The target was a heme peroxidase from Actinomycetes. The site was a mostly helical patch of its surface, where alanines, valines and a cysteine lay among aspartates and histidines.

Target sequence: MSAGVDVRVDALESALQSDLGDHAQWFRPRRYRDSLALSIIDAIFSTGARYATVENILDRYIAYREAQDGDATGDGAPELLATFAELGSSEAWAQDIGNRRPTSTTPGAPLKAEAVKEAATRLHAAGIATSEDLRVAADCDALHVVKAVWREVPGQRSGFTWSYLLLLAGIPAVQVDGIVATYVARALDVSGDDIDDDLVSELIDQVARRNEWLDTDIPTAIWRAEQRARSSGGR

The binder was a nanobody (VHH) of 113 residues, with this starting sequence: DVQLQASGGGSVQAGGSLRLSCVASQNISDFLYLGWYRQVPGSQRERVALIFRRLIDYAGSVEGRFTISRDNAKNSIYLQMNNLKPEDSAVYYCRAVDGESYWGQGTQVTVSS

In silico complex, binder last:
Amino acid sequence: MSAGVDVRVDALESALQSDLGDHAQWFRPRRYRDSLALSIIDAIFSTGARYATVENILDRYIAYREAQDGDATGDGAPELLATFAELGSSEAWAQDIGNRRPTSTTPGAPLKAEAVKEAATRLHAAGIATSEDLRVAADCDALHVVKAVWREVPGQRSGFTWSYLLLLAGIPAVQVDGIVATYVARALDVSGDDIDDDLVSELIDQVARRNEWLDTDIPTAIWRAEQRARSSGGR
Amino acid sequence: DVQLQASGGGSVQAGGSLRLSCVASQNISDFLYLGWYRQVPGSQRERVALIFRRLIDYAGSVEGRFTISRDNAKNSIYLQMNNLKPEDSAVYYCRAVDGESYWGQGTQVTVSS
């Protein structure tokens, strides 16, 4: 490792500590890399909710699938849609698996359970059945087209949940949006134009290895902090 | 090694139409992504239209005027360009992706005012 890389790793690690605090306090979601179903549920139910609430929903979905001899960790859109059909409605799904939280505070807003059904329906109709299909879209430089489908789902227009969905699906942070790369450039005191995705990925990986953190810990923590700051309108 | 052969360019008056074709050396059903791009000298190559799975997307500047399509039996990708404007003048390139990215050689479109 060159001396220049060591200095940059130290700079990034120092910025993370200063900006985000102790790693124990970071947002660290469960990893369901091969379950588009769990990723959709997590992404849509996460807004305005404590993560423990989301984890309980995920656990009920997993238990439901286990009771039918299924494996939720491999579920895609078809398996998720089947659970809505079996329970009979989004309302019944909300009662048994999800909760009754709406997608927004607007009167008459659909339930988050309905948004989960709509997301699975629209993605499946577009040819996105699995998390692997999302990774293929990334490899093909086609994520923006799939994002447009996601943004049609009630409550998902801001793109906040889309970026999180992609991170849950195992898409490298540098491909999700520019927020992580911008953060790293700022931590290194260089122009965003002067830093490339390979360097960003290498620095993140080295900080994570040094600290024995998961490969997703840094990107998710940066992303959540930046998205919250942008959503607050500068509070 | 995949080869893409683009054709159908030419000169046309503003308001006219052209149809670009791109023929692949192997089955285009093997590609998950098919697209058309254009480039004017001194500028970055711009995506014009794409097909990914069952999704089709267009650049805002060409939406409603251009149509991308495919014919798997002929291993061909098409760009129908209607109501052409002088600002549509460029070299047009087709692209196909199967994990690797392949480009056609380009075909010149020139629109006179």

All structures and outcomes described here came from a structure prediction model, and no binding was measured experimentally. Residues are numbered sequentially along each chain, not by an antibody convention.

In the starting model, the binder's second hypervariable loop, CDR2, met the site through L50, F52, R53, R54, L55 and D57. It was joined by L32 and Y33 of CDR1, V97 of CDR3 and the framework residue R47. A script chose the mutations, and each step was made on the current lead and compared with it.

The first step, R53H/L55Y in CDR2, was predicted to be deleterious. Binder R53 had formed a salt bridge with target D133, while L55 had rested among target A126, V145, V146 and V149. The variant could not be placed reliably on the target, so its contacts were unknown. Histidine is shorter than arginine and mostly uncharged, and tyrosine is bulkier than leucine. Either change could have been responsible.

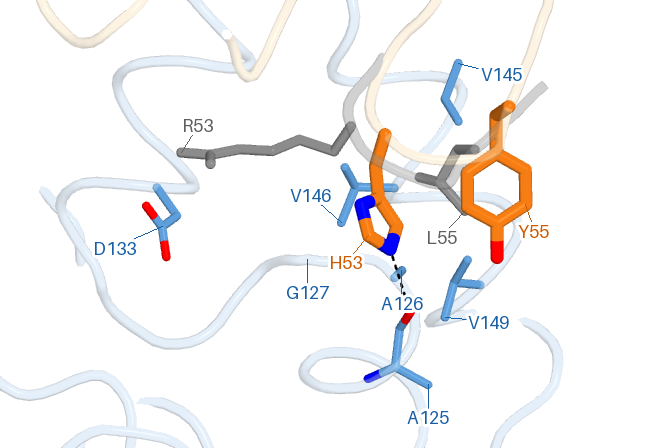
R53H/L55Y is shown near target A126, D133, V145, V146 and V149, with old side chains in gray, new ones in orange and target residues in blue. These views use one predicted model apiece and draw its polar contacts as dashes; the text goes by what most predictions agree on, which may be fewer bonds.

Y33V/F52T was far inferior by the score. Binder Y33 had lain against target C140 and A142, and F52 had touched both of these as well as V136, A137 and V146. With the two rings replaced by small branched side chains, the model found no dependable binding arrangement. Lost nonpolar coverage was a likely cause, although the share of each mutation could not be separated.

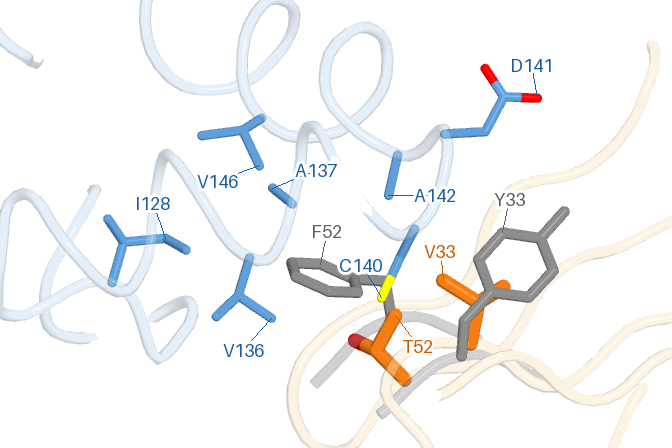
Y33V/F52T is laid onto the earlier design's pose, beside target V136, A137, C140, A142 and V146.

The next mutation, L55R, was predicted to be strongly deleterious. It put a long, charged side chain where leucine had fitted against an alanine and three valines of the target, and the docking became uncertain. Those side chains offer no hydrogen bonds, so they probably could not compensate an arginine for the water it would have to shed.

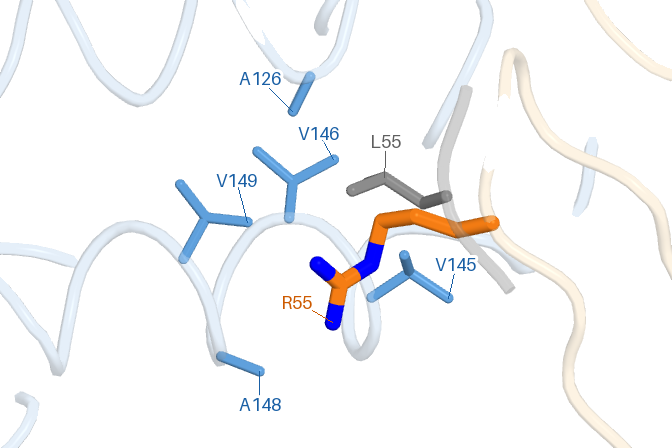
L55R is shown with target A126, V145, V146, A148 and V149.

At the same position, L55N proved inferior by the score. Asparagine is close to leucine in size but ends in a polar amide, and no trustworthy contacts replaced those with target A126 and the valines. This suggested that a suitable size was not enough, and that the position also needed a nonpolar surface.

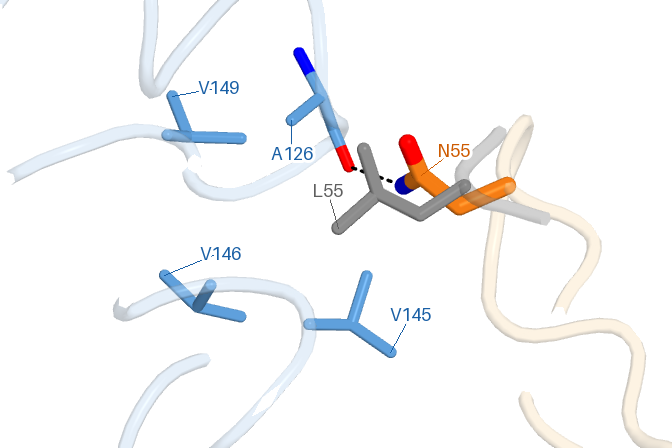
L55N is shown with target A126, V145, V146 and V149.

For R54S/L55R, the prediction was strongly deleterious. Binder R54 had hydrogen-bonded to the backbone of target H124 and A125 and leaned on A126, a reach that serine would be unlikely to match. The variant's orientation was unresolved. Because L55R had already done comparable harm alone, the step revealed little about R54 itself.

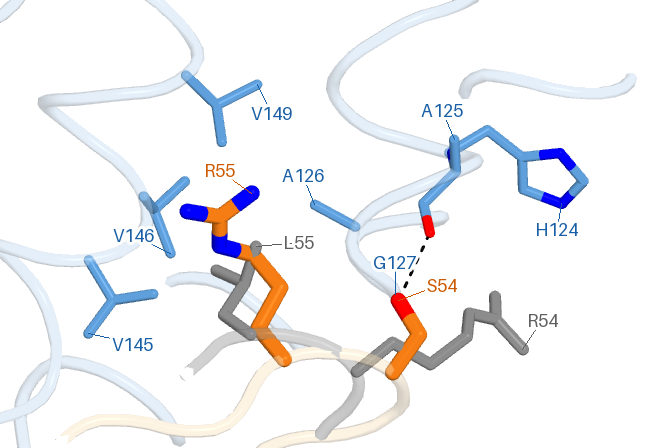
R54S/L55R is shown with target H124, A125, A126, V145, V146 and V149.

In CDR3, V97F was predicted to be neutral, and the starting design remained the current lead. Valine had touched target C140, and phenylalanine kept that contact while extending to D139. The position evidently had room for a ring, but laying it against a charged residue may have offered little in return.

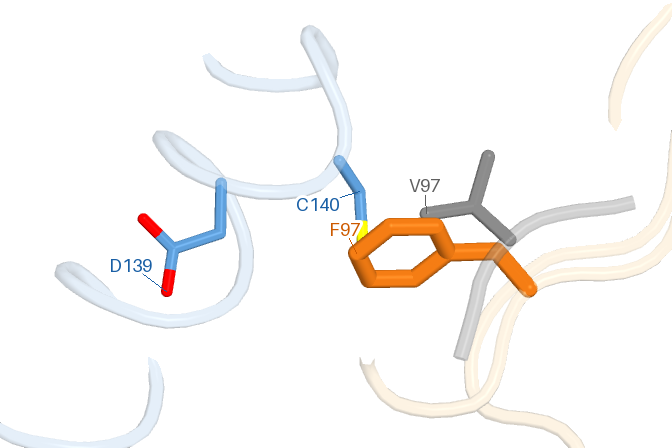
V97F is shown beside target D139 and C140.

F52M gave a variant that was inferior by the score. The binder's phenyl ring had covered the target's nonpolar surface from V136 and A137 across to V146, whereas the methionine variant had no well-defined placement. Methionine is also hydrophobic, so the result pointed to a need for the ring's breadth and rigidity.

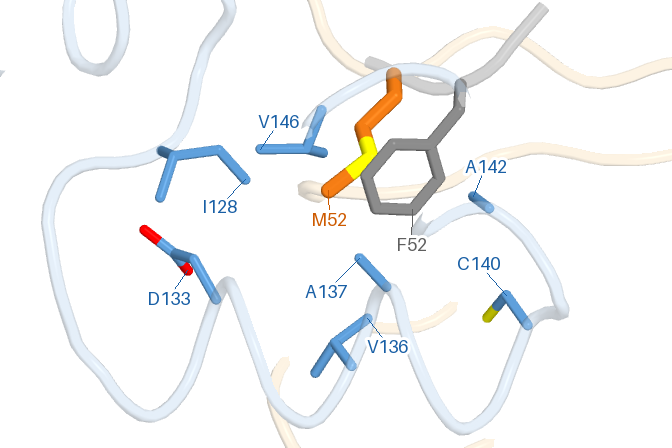
F52M is shown among target I128, V136, A137, C140, A142 and V146.

Further along CDR2, D57F was predicted to be strongly deleterious. The binder's aspartate had formed a hydrogen bond with target H144 while resting against V145. Phenylalanine might suit the valine, but its side chain cannot make that bond and takes up more room. Either could have mattered, and the modelled complex was too uncertain to decide between them.

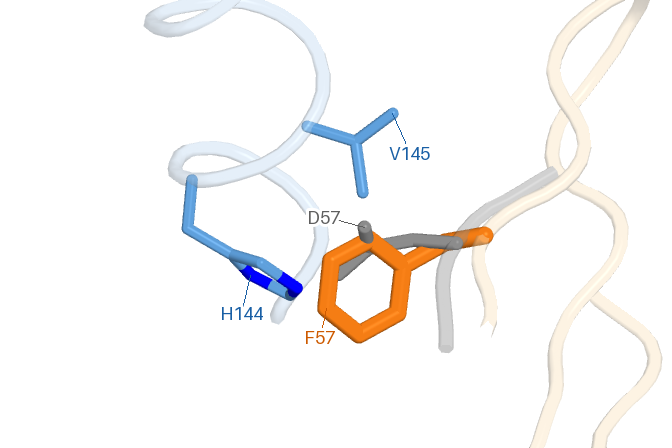
D57F is shown beside target H144 and V145.

By the score, F52Y was inferior to the current lead. The mutation added only a hydroxyl to the ring that had contacted target V136, A137, C140, A142 and V146, yet the model no longer settled on a reliable complex. The hydroxyl may have crowded this nonpolar surface or been buried without a partner.

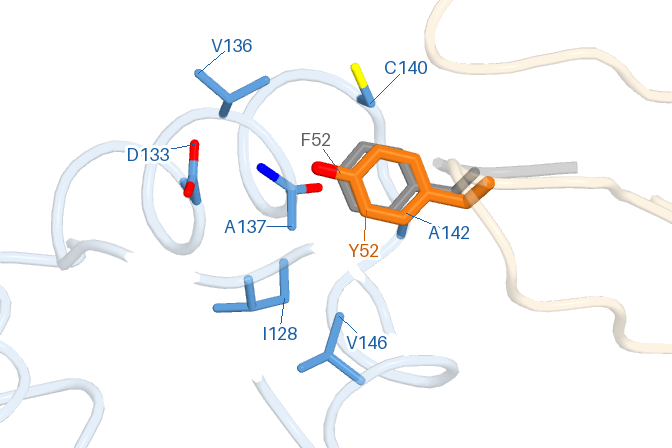
F52Y is shown among target I128, D133, V136, A137, C140, A142 and V146.

R95Y, at the base of CDR3, was predicted to be beneficial, and the variant became the current lead. Arginine had only grazed target D141, and tyrosine made no persistent contact with the target. The contacts therefore did not explain the gain, which may have arisen within the nanobody itself.

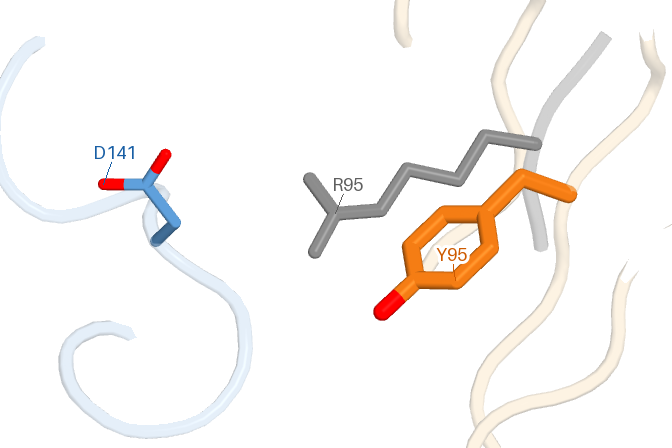
R95Y is shown with target D141.

On this background, Y33E/R54E was far inferior by the score. One glutamate replaced the binder ring that had covered target C140 and A142, and the other replaced the hydrogen-bond donor to the backbone of target H124 and A125. No credible docking emerged. Besides removing those groups, the pair brought negative charge toward a site bearing D133 and D141, so repulsion may have contributed. Neither mutation was tested alone.

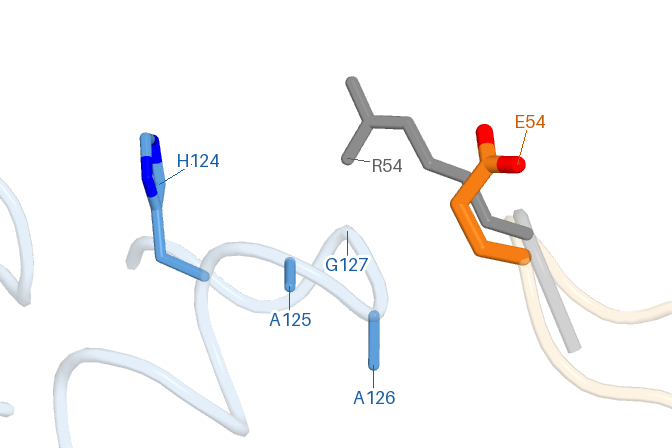
R54E is shown with target H124, A125, A126 and G127.

V97I was superior by the score and joined R95Y in the current lead. Isoleucine contacted target C140, just as valine had. It retains valine's branching near the backbone and adds one carbon, which may have given a closer fit than either valine or the flat phenylalanine tried earlier. No new contact partner appeared to support that reading.

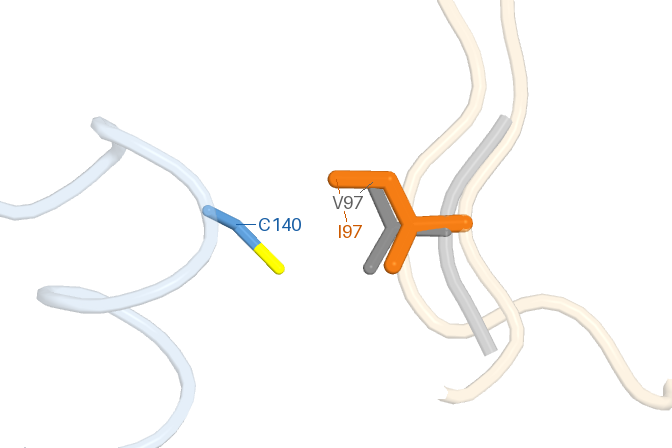
V97I is shown beside target C140.

In CDR1, S29P/L32D was predicted to be strongly beneficial, and both mutations were carried forward. Binder position 29 had no lasting contact with the target before or after, and D32 lay against target V136 as leucine had. The differences appeared in CDR2, where R53 gained a hydrogen bond to the backbone of target G127 and L50 recovered the contact with V145 seen in the starting model. Proline restricts the backbone and aspartate is more readily hydrated than leucine, so a change in CDR1 may have adjusted how the binder sat. The gain could not be assigned to either mutation.

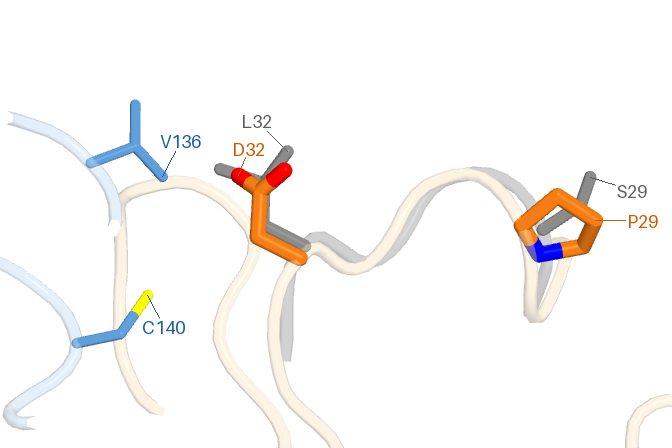
S29P/L32D is shown with target V136 and C140.

D57Y was far inferior to this lead by the score. Tyrosine lay against target H144 and V145 but did not reproduce the aspartate's hydrogen bond to H144. A bond between the backbones of binder R54 and target A126, present in the current lead, also disappeared. The ring seemed a poor substitute for the polar interaction and may have shifted the loop as well.

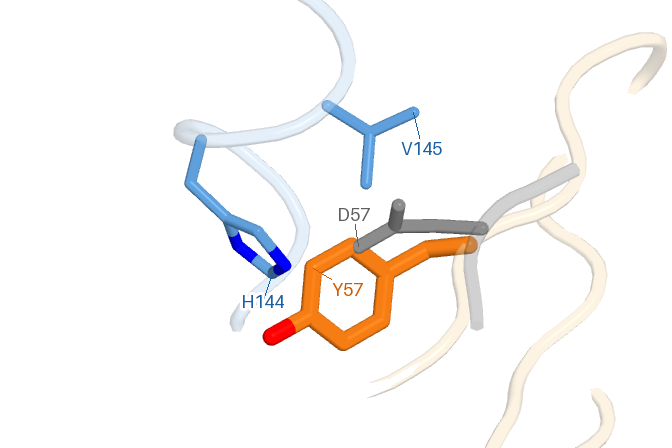
D57Y is shown beside target H144 and V145.

The prediction for F52V was strongly deleterious. In the current lead, the binder's phenylalanine reached target I128 in addition to V136, A137, C140, A142 and V146. With valine, the binder could not be positioned with any certainty. Valine is nonpolar but was probably too short to span these residues, which agreed with the preference for phenylalanine over every other replacement here.

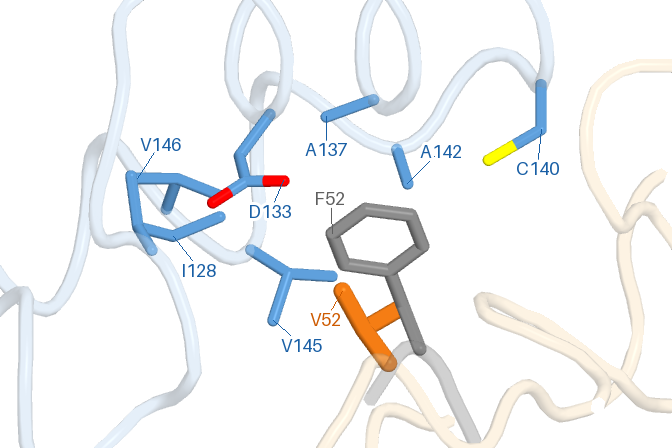
F52V is shown among target I128, A137, C140, A142, V145 and V146.

D57H was far inferior by the score. Histidine stayed in contact with target H144 and V145, but the hydrogen bond to H144 was lost. Although histidine can form such bonds, it fared like phenylalanine and tyrosine, suggesting that the position depended on aspartate's short reach, its charge or both.

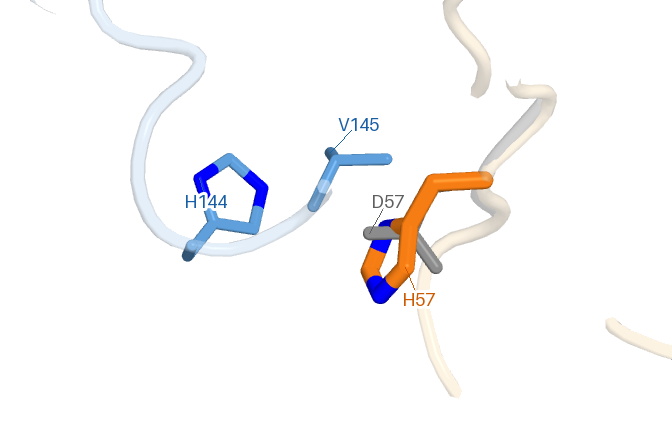
D57H is shown beside target H144 and V145.

The best design overall carried S29P/L32D/R95Y/V97I. It was far superior to the starting nanobody by the score, and its interface was predicted with confidence.

Final sequence: DVQLQASGGGSVQAGGSLRLSCVASQNIPDFDYLGWYRQVPGSQRERVALIFRRLIDYAGSVEGRFTISRDNAKNSIYLQMNNLKPEDSAVYYCYAIDGESYWGQGTQVTVSS

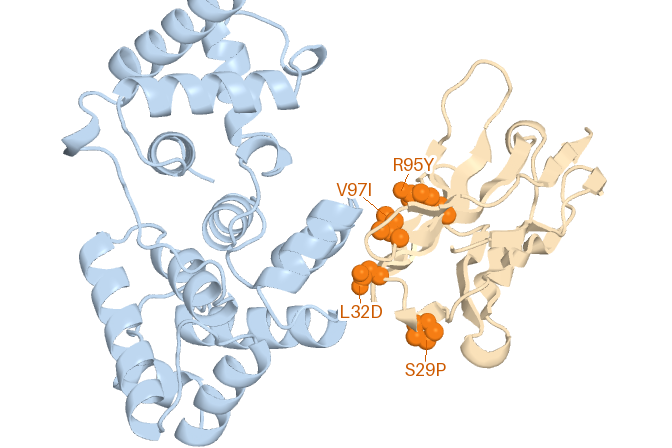
The whole final complex is shown with the target in pale blue, the binder in pale orange and the side chains of S29P/L32D/R95Y/V97I as orange spheres.

For this target, the predictions favored a nonpolar center on CDR2 with polar contacts around it. Binder position 52 called for a plain aromatic ring across target I128, V136, A137, C140, A142 and V146, and position 55 for a leucine-like side chain against A126, V145, V146 and V149. Position 57 did best with an aspartate hydrogen-bonded to target H144. The favored model also kept binder Y33 on target C140 and A142, R53 paired with D133, R54 bonded to the backbone of H124 through A126, and R47 engaged with D141 and H144, although none of these was tested singly.

The predicted gains lay outside CDR2, with isoleucine at binder position 97, tyrosine at 95, and proline at 29 together with aspartate at 32. The predictions argued against smaller, more flexible or hydroxylated replacements for F52, polar or charged side chains at 55, rings at 57, and paired glutamates at 33 and 54.